# An Annotated Walk Through an Antibody Design Run Against an Oxoglutarate Dehydrogenase Inhibitor

The target is an oxoglutarate dehydrogenase inhibitor from Actinomycetota, possibly one domain of it: MSENSGNSGSLDPQVETTSVFRADLLKEMESSAGSDASATSADNLPAGAGLLVVKRGPNAGARFLLDQETTSAGRHPESDIFLDDVTVSRRHAEFRRTEDGGYEVVDVGSLNGTYVNREPRNSQVLTTGDEIQIGKFRLVFLASPNN

The starting design is an antibody Fv, with each chain numbered sequentially from its first residue: VH: DVQLQESGPSLVKPSQTLSLTCSVTGDSVSEDSWSWIRKFPGNRLEYMGYVTLLGIKLYNPSLKSRISITRDTSKNQYYLDLNSVTTEDTATYYCANLAGTYWGQGTLVTVSA VL: DIVLTQSPATLSVTPGNSVSLSCRASQSVGRQLHWYQQKSHESPRLLIKAASSLQSGIPSRFSGSGSGTDFTLSINSVETEDFGMYFCQQSQGFDRTFGGGTKLEIK

The predicted pose of the binder on its target:
């Protein structure tokens, strides 16, 4: 089951492009409000997908679906996850699928580094609940439970 | 710096509900994911369950009918309730963030008549 | 659920020697396997995340390897502060589980 949540009308262009197909998933996640379980809708994610939730920084509350082999993050307008802040390098990090169906974050030469749970990493295999910091943005990773 | 502190009773009678509080300072309960873990006599650890920042709750199947984990963002606390305890629930109880990078000191709870 | 089997249950070592601790999963956990140390009267401490990622503040004599079902924690040149319990923990399943632990003690 796929699980996506987001604020209506506040998604960046890359999430919106991805979510033409995924827009129904985001709406289902939001429309199941009313309980802790409904707020959490991560168990609605397709197998092999992941979700990033912005908890702090510009665009707090935004959600990004990870369902591609590689998803770029950066300040460059063509980034899949567009993080528009001077603390973010143009090409900052990538979220890459692993051989076992999960995700890892890989820093691709950023100026300020990429942090996982407050530790600087060149790369890190992600686990549900991990916090990733890219510039001023703090994101939380949630893995699809359907792997 | 993030700090976690467990509080609650050290002695609970069988069939009662064990209720523990984890008080969090240095971070907001709403901005992280939180778990309860316990250590039995004999040094066996058991992951009891967790709640994510989005409110996703996942409980150990062996405890599913008896466990509840909840949060109160206004008090910056999260809670463990374990119903219908027996002497086999005697353990040291820990709160921790889901990433496992911050832990409370642990609190020993004894279940006996 | 996923069972993690740690061996040996107890490992006696003279400081300065190197050791390896084993953790085997009943089914593949990919790289979702973490190592914790717990000394007497202390809370668990995360040593290794995701099979091989050494945590900040953990000495470089600790290292982890493996994927799938077989995992190893290695300690090169054991020091006296290393004695205690070591647990593996998986996060691949919906419910997380711990191994039974290996006690590392002075020979």

Nothing here was measured in the laboratory: the structures and the affinity outcomes alike are computed predictions.

## Step 1: Light S56E

This step made one substitution, light S56E in CDR-L2. Predicted affinity was much lower, so the starting design remained the reference. In the reference, light Ser56 packed against target Glu119 and hydrogen-bonded to it through its own backbone. With glutamate there, the model no longer gave a dependable placement. A likely reason is charge: the substitution set a second negative side chain beside the target's Glu119, where the two would be expected to repel.

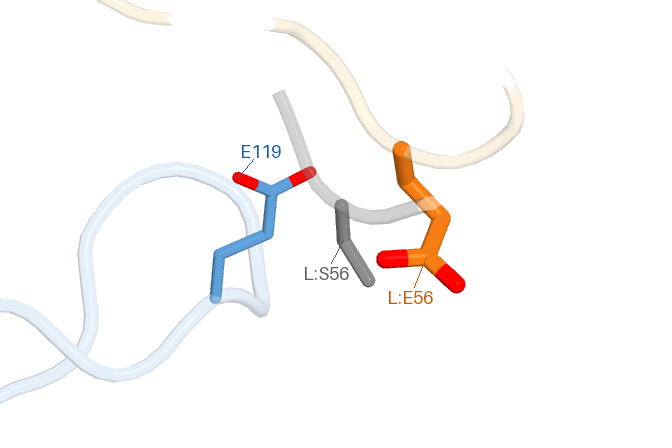
Close-up of light S56E near target Glu119, with the old side chain in gray, the new one in orange and the target residue in blue. Throughout, dashed lines are the polar contacts of just the one model drawn; the description keeps to bonds found in a majority of the models.

## Step 2: Heavy G55F and light G30N

Two glycines were replaced together, heavy G55F in CDR-H2 and light G30N in CDR-L1. Predicted affinity came out lower, and the reference was kept. Heavy Gly55 had been only marginally in touch with target Asp36, and light Gly30 only marginally with target Asp100. Afterwards heavy Phe55 packed against target Ala33 and light Asn30 against Asp100. Both positions therefore gained contact while the prediction fell, and the contacts do not explain why.

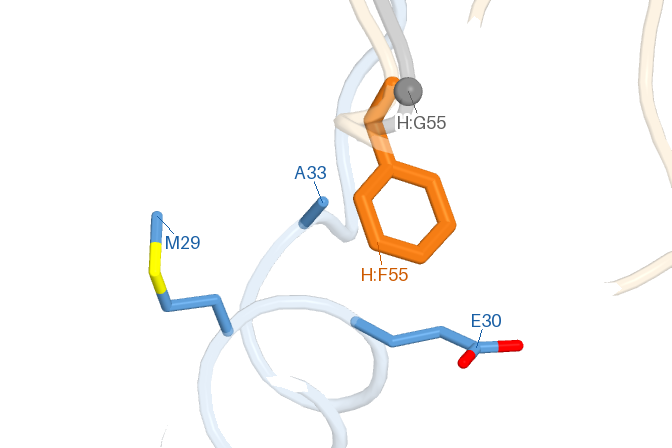
Close-up of heavy G55F near target Met29, Glu30 and Ala33, with the old binder laid onto the new pose.

## Step 3: Heavy E31D, heavy I56F and light F94K

Three substitutions were combined: heavy E31D in CDR-H1, heavy I56F in CDR-H2 and light F94K in CDR-L3. Predicted affinity dropped a long way, and the reference did not change. There, heavy Glu31 formed a salt bridge with target Arg56, packed on Lys55 and hydrogen-bonded to Lys55 through its backbone. Heavy Ile56 sat against target Thr40 and Ala42, and light Phe94 against Pro145. The variant had no reliable pose, so its contacts cannot show which substitution was responsible.

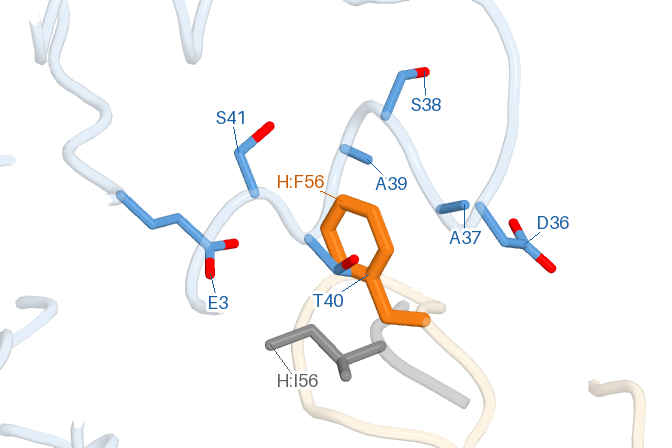
Close-up of heavy I56F near target Asp36 and Thr40, with the variant laid onto the earlier design's pose.

## Step 4: Heavy I56Q, light Q32W and light K49Q

This step joined heavy I56Q in CDR-H2, light Q32W in CDR-L1 and light K49Q in the light-chain framework. The result was a much lower predicted affinity, and the reference stood. Light Gln32 had hydrogen-bonded to the backbone of target Leu126 and to Thr127. Light Lys49 had formed a salt bridge with target Asp130, a hydrogen bond to Thr127 and packing on Gln124. Heavy Ile56 had packed on Thr40 and Ala42. No trustworthy pose emerged for the variant. Neutral glutamine cannot form the salt bridge that lysine made with Asp130, which may have contributed, but the three effects cannot be separated.

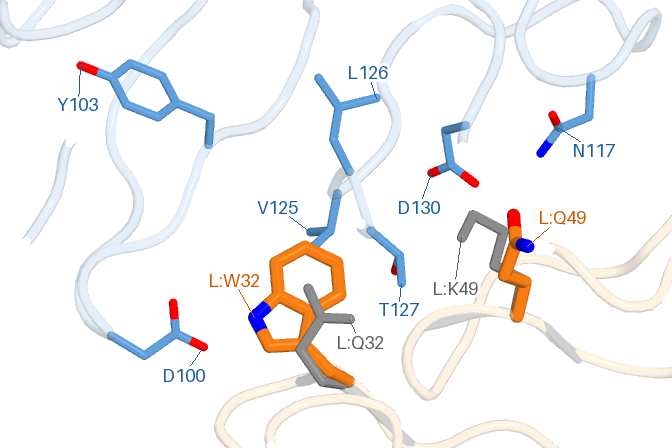
Close-up of light Q32W/K49Q near target Leu126, Thr127 and Asp130, with the variant laid onto the earlier design's pose.

## Step 5: Heavy L98R

A single substitution, heavy L98R, was made in CDR-H3. Predicted affinity was again much lower, and the reference carried on unchanged. Heavy Leu98 had packed against target Thr128; the arginine variant could not be placed with confidence. Leucine is nonpolar and compact, whereas arginine is long and charged, so the spot probably suits a side chain that can be buried without carrying charge.

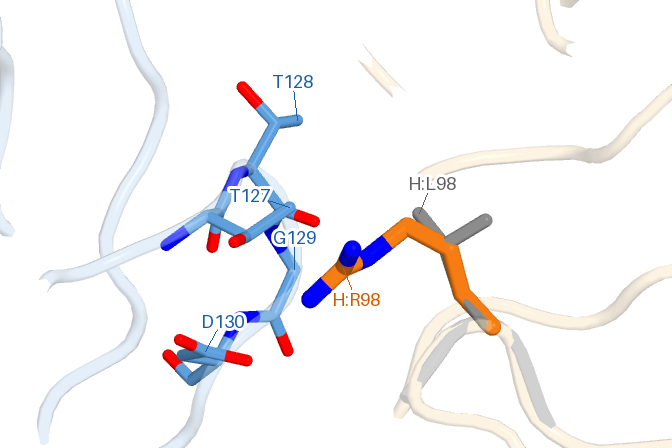
Close-up of heavy L98R near target Thr127, Thr128, Gly129 and Asp130, with the variant laid onto the earlier design's pose.

## Step 6: Heavy T101Q and light R96W

Heavy T101Q in CDR-H3 was paired with light R96W in CDR-L3. Predicted affinity was higher, and this pair became the new reference. Heavy Thr101 had scarcely met target Asn117; heavy Gln101 packed on it and hydrogen-bonded to its backbone. Light Arg96 had hydrogen-bonded to the backbone of target Thr128, while light Trp96 packed on Thr127 instead.

The pose also shifted. Heavy Leu58 now packed on target Pro145 and light Ser91 hydrogen-bonded to Thr127, but light Arg31 lost its backbone hydrogen bond to Asp100, and light Lys49 lost its contacts with Gln124 and Thr127. Glutamine's longer, polar side chain plausibly helped it engage Asn117, though the gain cannot be divided between the two substitutions.

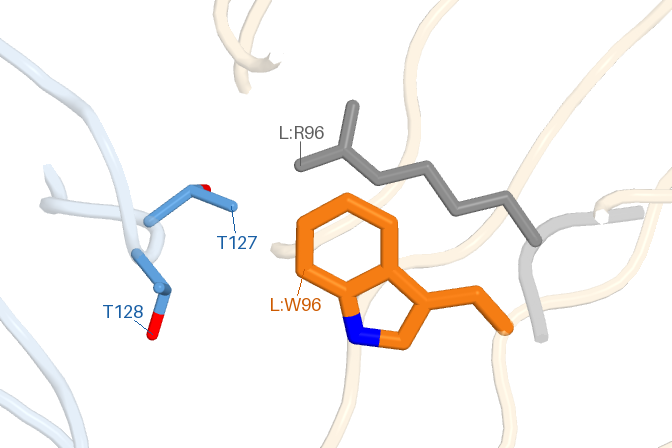
Close-up of light R96W near target Thr127 and Thr128.

## Step 7: Heavy L53G and heavy I56V

Both substitutions, heavy L53G and heavy I56V, fell in CDR-H2. They left predicted affinity far lower, so the step 6 design stayed the reference. In it, heavy Leu53 packed on target Val140 and Leu142, and heavy Ile56 on Ala42. The variant yielded no dependable pose. Glycine has no side chain with which to replace leucine's nonpolar packing, a plausible part of the loss, although valine changed at the same time.

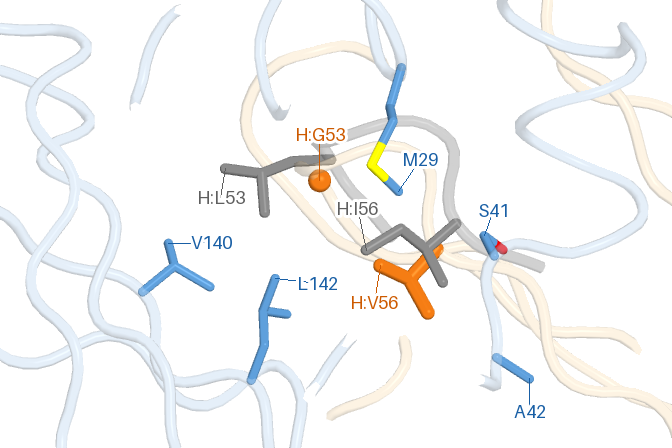
Close-up of heavy L53G/I56V near target Ala42, Val140 and Leu142, with the variant laid onto the earlier design's pose.

## Step 8: Heavy I56W

Here heavy I56W was the only substitution. It gave a higher predicted affinity and became the reference. Heavy Ile56 had touched target Ala42 alone; heavy Trp56 packed on Ala42, Leu45, Leu51, Leu142 and Pro145, in a pose that had shifted somewhat. The larger aromatic side chain probably helped by covering more of this largely nonpolar patch.

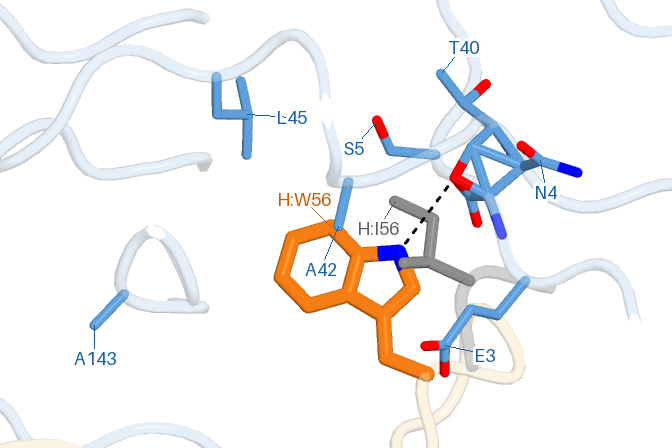
Close-up of heavy I56W near target Thr40, Ala42 and Leu45.

## Step 9: Heavy L58Y, heavy A99P and light F94K

Three substitutions arrived together: heavy L58Y in CDR-H2, heavy A99P in CDR-H3 and light F94K in CDR-L3. Predicted affinity rose, and the combination was carried forward as the reference. Heavy Tyr58 kept the packing on target Pro145 that leucine had made. Heavy Pro99 packed on Gly129, which alanine had barely met. Light Lys94 still packed on Pro145 and added a salt bridge with Asp43, a pairing of opposite charges that may have helped.

With another shift in pose, heavy Asp32 gained a salt bridge with target Lys55, heavy Leu53 reached Val53 and light His34 reached Thr127. In exchange, heavy Asp27 lost its salt bridge with Arg56, heavy Glu31 its backbone hydrogen bond to Lys55, and heavy Trp56 its contact with Leu45. No single substitution can be credited.

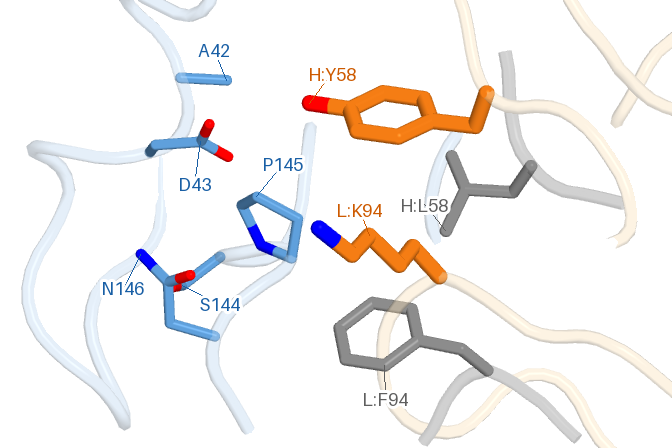
Close-up of heavy L58Y and light F94K near target Asp43 and Pro145.

## Step 10: Heavy Y58P

Heavy Y58P was tested alone in CDR-H2. Predicted affinity was lower, and the step 9 design remained the reference. Heavy Tyr58 had packed on target Pro145, whereas heavy Pro58 held no lasting contact with the target. Heavy Glu31 did gain packing on Lys55. Proline is smaller and has no aromatic ring, which probably left Pro145 less well covered.

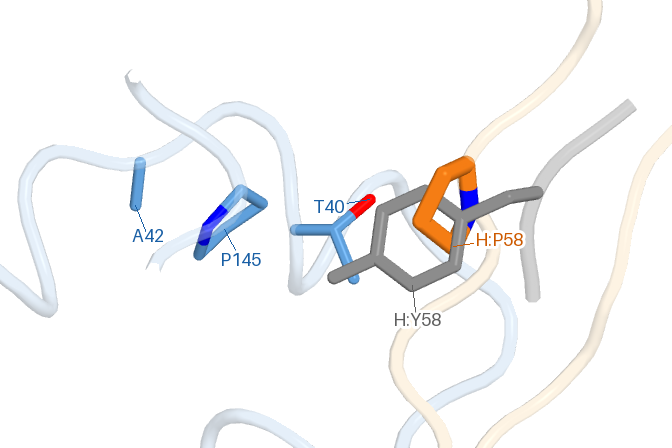
Close-up of heavy Y58P near target Thr40, Ala42 and Pro145.

## Step 11: Heavy P99S and light S53D

Heavy P99S in CDR-H3 was combined with light S53D in CDR-L2. The pair had lower predicted affinity, and the reference was retained. Light Asp53 kept the hydrogen bond to target Gln124, packed on it and added a salt bridge with Arg121. Heavy Ser99, however, lost proline's packing on Gly129, and heavy Asp32 lost its salt bridge with Lys55, while heavy Tyr58 gained contact with Ala42. The losses may have outweighed the new charge pairing, but the two substitutions were not tested apart.

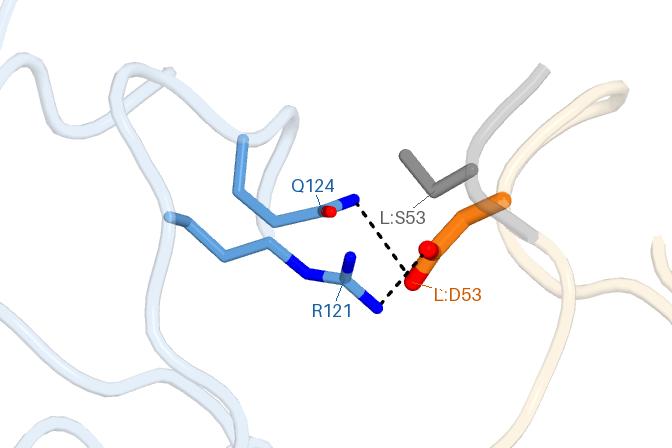
Close-up of light S53D near target Arg121 and Gln124.

## Step 12: Heavy T52E and light S56R

Two CDR-H2 and CDR-L2 positions changed, through heavy T52E and light S56R. Predicted affinity fell, and the reference held its place. Heavy Glu52 still packed on target Leu142, as threonine had. Light Arg56 packed on Glu119 and exchanged serine's hydrogen bond for a salt bridge. Elsewhere, heavy Glu31 gained a backbone hydrogen bond to target Lys55, but heavy Asp32 lost its salt bridge with that lysine and heavy Leu53 lost Leu142. Those distant losses may have cost more than the new salt bridge returned.

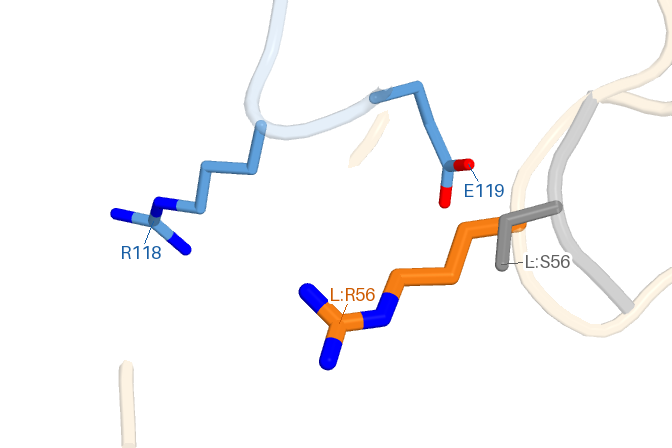
Close-up of light S56R near target Arg118 and Glu119.

## Step 13: Heavy E31D and light A50G

This step paired heavy E31D in CDR-H1 with light A50G in CDR-L2. Predicted affinity was essentially unchanged, so the reference was not replaced. Heavy Asp31 kept the salt bridge with target Arg56, though it packed on Lys55 rather than on Arg56. Light Gly50 gave up alanine's packing on Val125. Around them, heavy Pro99 gained packing on Asn117, light Arg31 a salt bridge with Glu104 and light Gln32 a hydrogen bond to Thr127, while light His34 lost Thr127. Retaining the acidic charge opposite Arg56 may help explain the small effect.

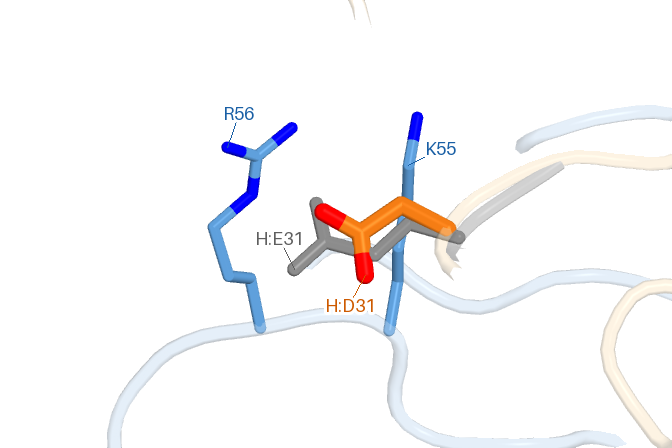
Close-up of heavy E31D near target Lys55 and Arg56.

## Step 14: Heavy L53F, heavy Y102R and light R31A

Heavy L53F in CDR-H2, heavy Y102R in CDR-H3 and light R31A in CDR-L1 were made together. Predicted affinity was much lower, and the reference stayed put. Heavy Phe53 packed on target Val53, Lys55 and Val140 but no longer on Leu142. Light Ala31 still packed on Val125. Heavy Arg102 lay close to target Arg118, and this meeting of like charges probably counted against the variant.

Heavy Glu31 gained a backbone hydrogen bond to Lys55, and light Gln32 one to Thr127. Against that, heavy Asp32 lost its salt bridge with Lys55, heavy Leu54 lost Leu142 and heavy Gln101 lost Asn117. The share owed to each substitution is unknown.

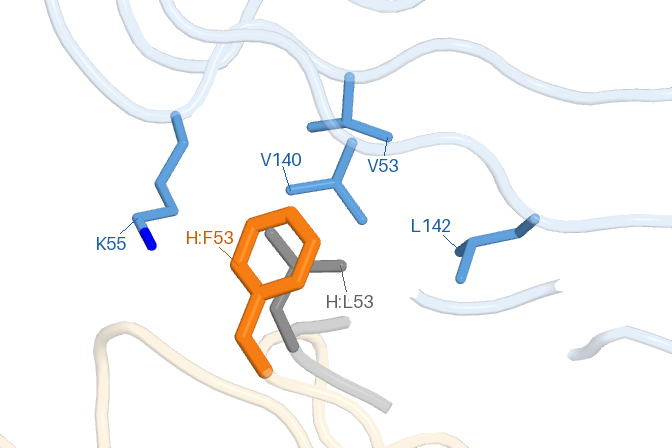
Close-up of heavy L53F near target Val53, Lys55, Val140 and Leu142.

## The Final Design

The best design overall was the one from step 9, carrying heavy I56W/L58Y/A99P/T101Q and light F94K/R96W. Its predicted affinity was much higher than that of the starting design: VH: DVQLQESGPSLVKPSQTLSLTCSVTGDSVSEDSWSWIRKFPGNRLEYMGYVTLLGWKYYNPSLKSRISITRDTSKNQYYLDLNSVTTEDTATYYCANLPGQYWGQGTLVTVSA VL: DIVLTQSPATLSVTPGNSVSLSCRASQSVGRQLHWYQQKSHESPRLLIKAASSLQSGIPSRFSGSGSGTDFTLSINSVETEDFGMYFCQQSQGKDWTFGGGTKLEIK

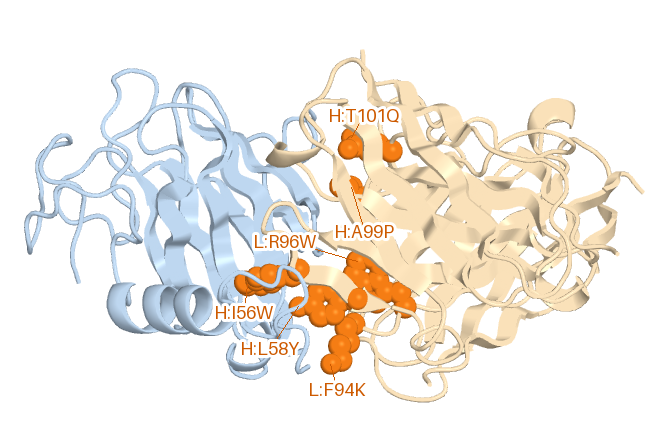
The whole final complex, with the target in pale blue, the binder in pale orange and the side chains that differ from the start as orange spheres.

## What This Target Wants from a Binder

The predictions favor a nonpolar CDR-H2 set against the target's Val53, Val140, Leu142 and Pro145. The clearest evidence is at heavy 56, where tryptophan helped on its own; phenylalanine, glutamine and valine appeared only in combinations that did poorly. Heavy 58 favors tyrosine over proline, and heavy 53 is best left as leucine, although glycine and phenylalanine were never tested there alone.

In CDR-H3, heavy 98 calls for a nonpolar side chain, since arginine alone was strongly unfavorable. Proline at 99 and glutamine at 101 belong to the best design, but their separate value is unproven. A positive charge at heavy 102, near target Arg118, looks risky.

Charge should be matched to the target. Acidic residues at heavy 31 and 32 face Arg56 and Lys55, and the Asp32 salt bridge was missing from three of the later variants with lower predicted affinity. Light Lys49 pairs with Asp130 and light Lys94 with Asp43, though lysine at 94 also appeared in an unsuccessful combination. Light 96 accepts tryptophan beside Thr127 and Thr128.

At light 56, serine is the safest choice: glutamate beside Glu119 was strongly unfavorable, and arginine, tested with another substitution, brought no gain despite its salt bridge. The broader lesson is that an added contact does not guarantee a better prediction, especially when contacts elsewhere are lost.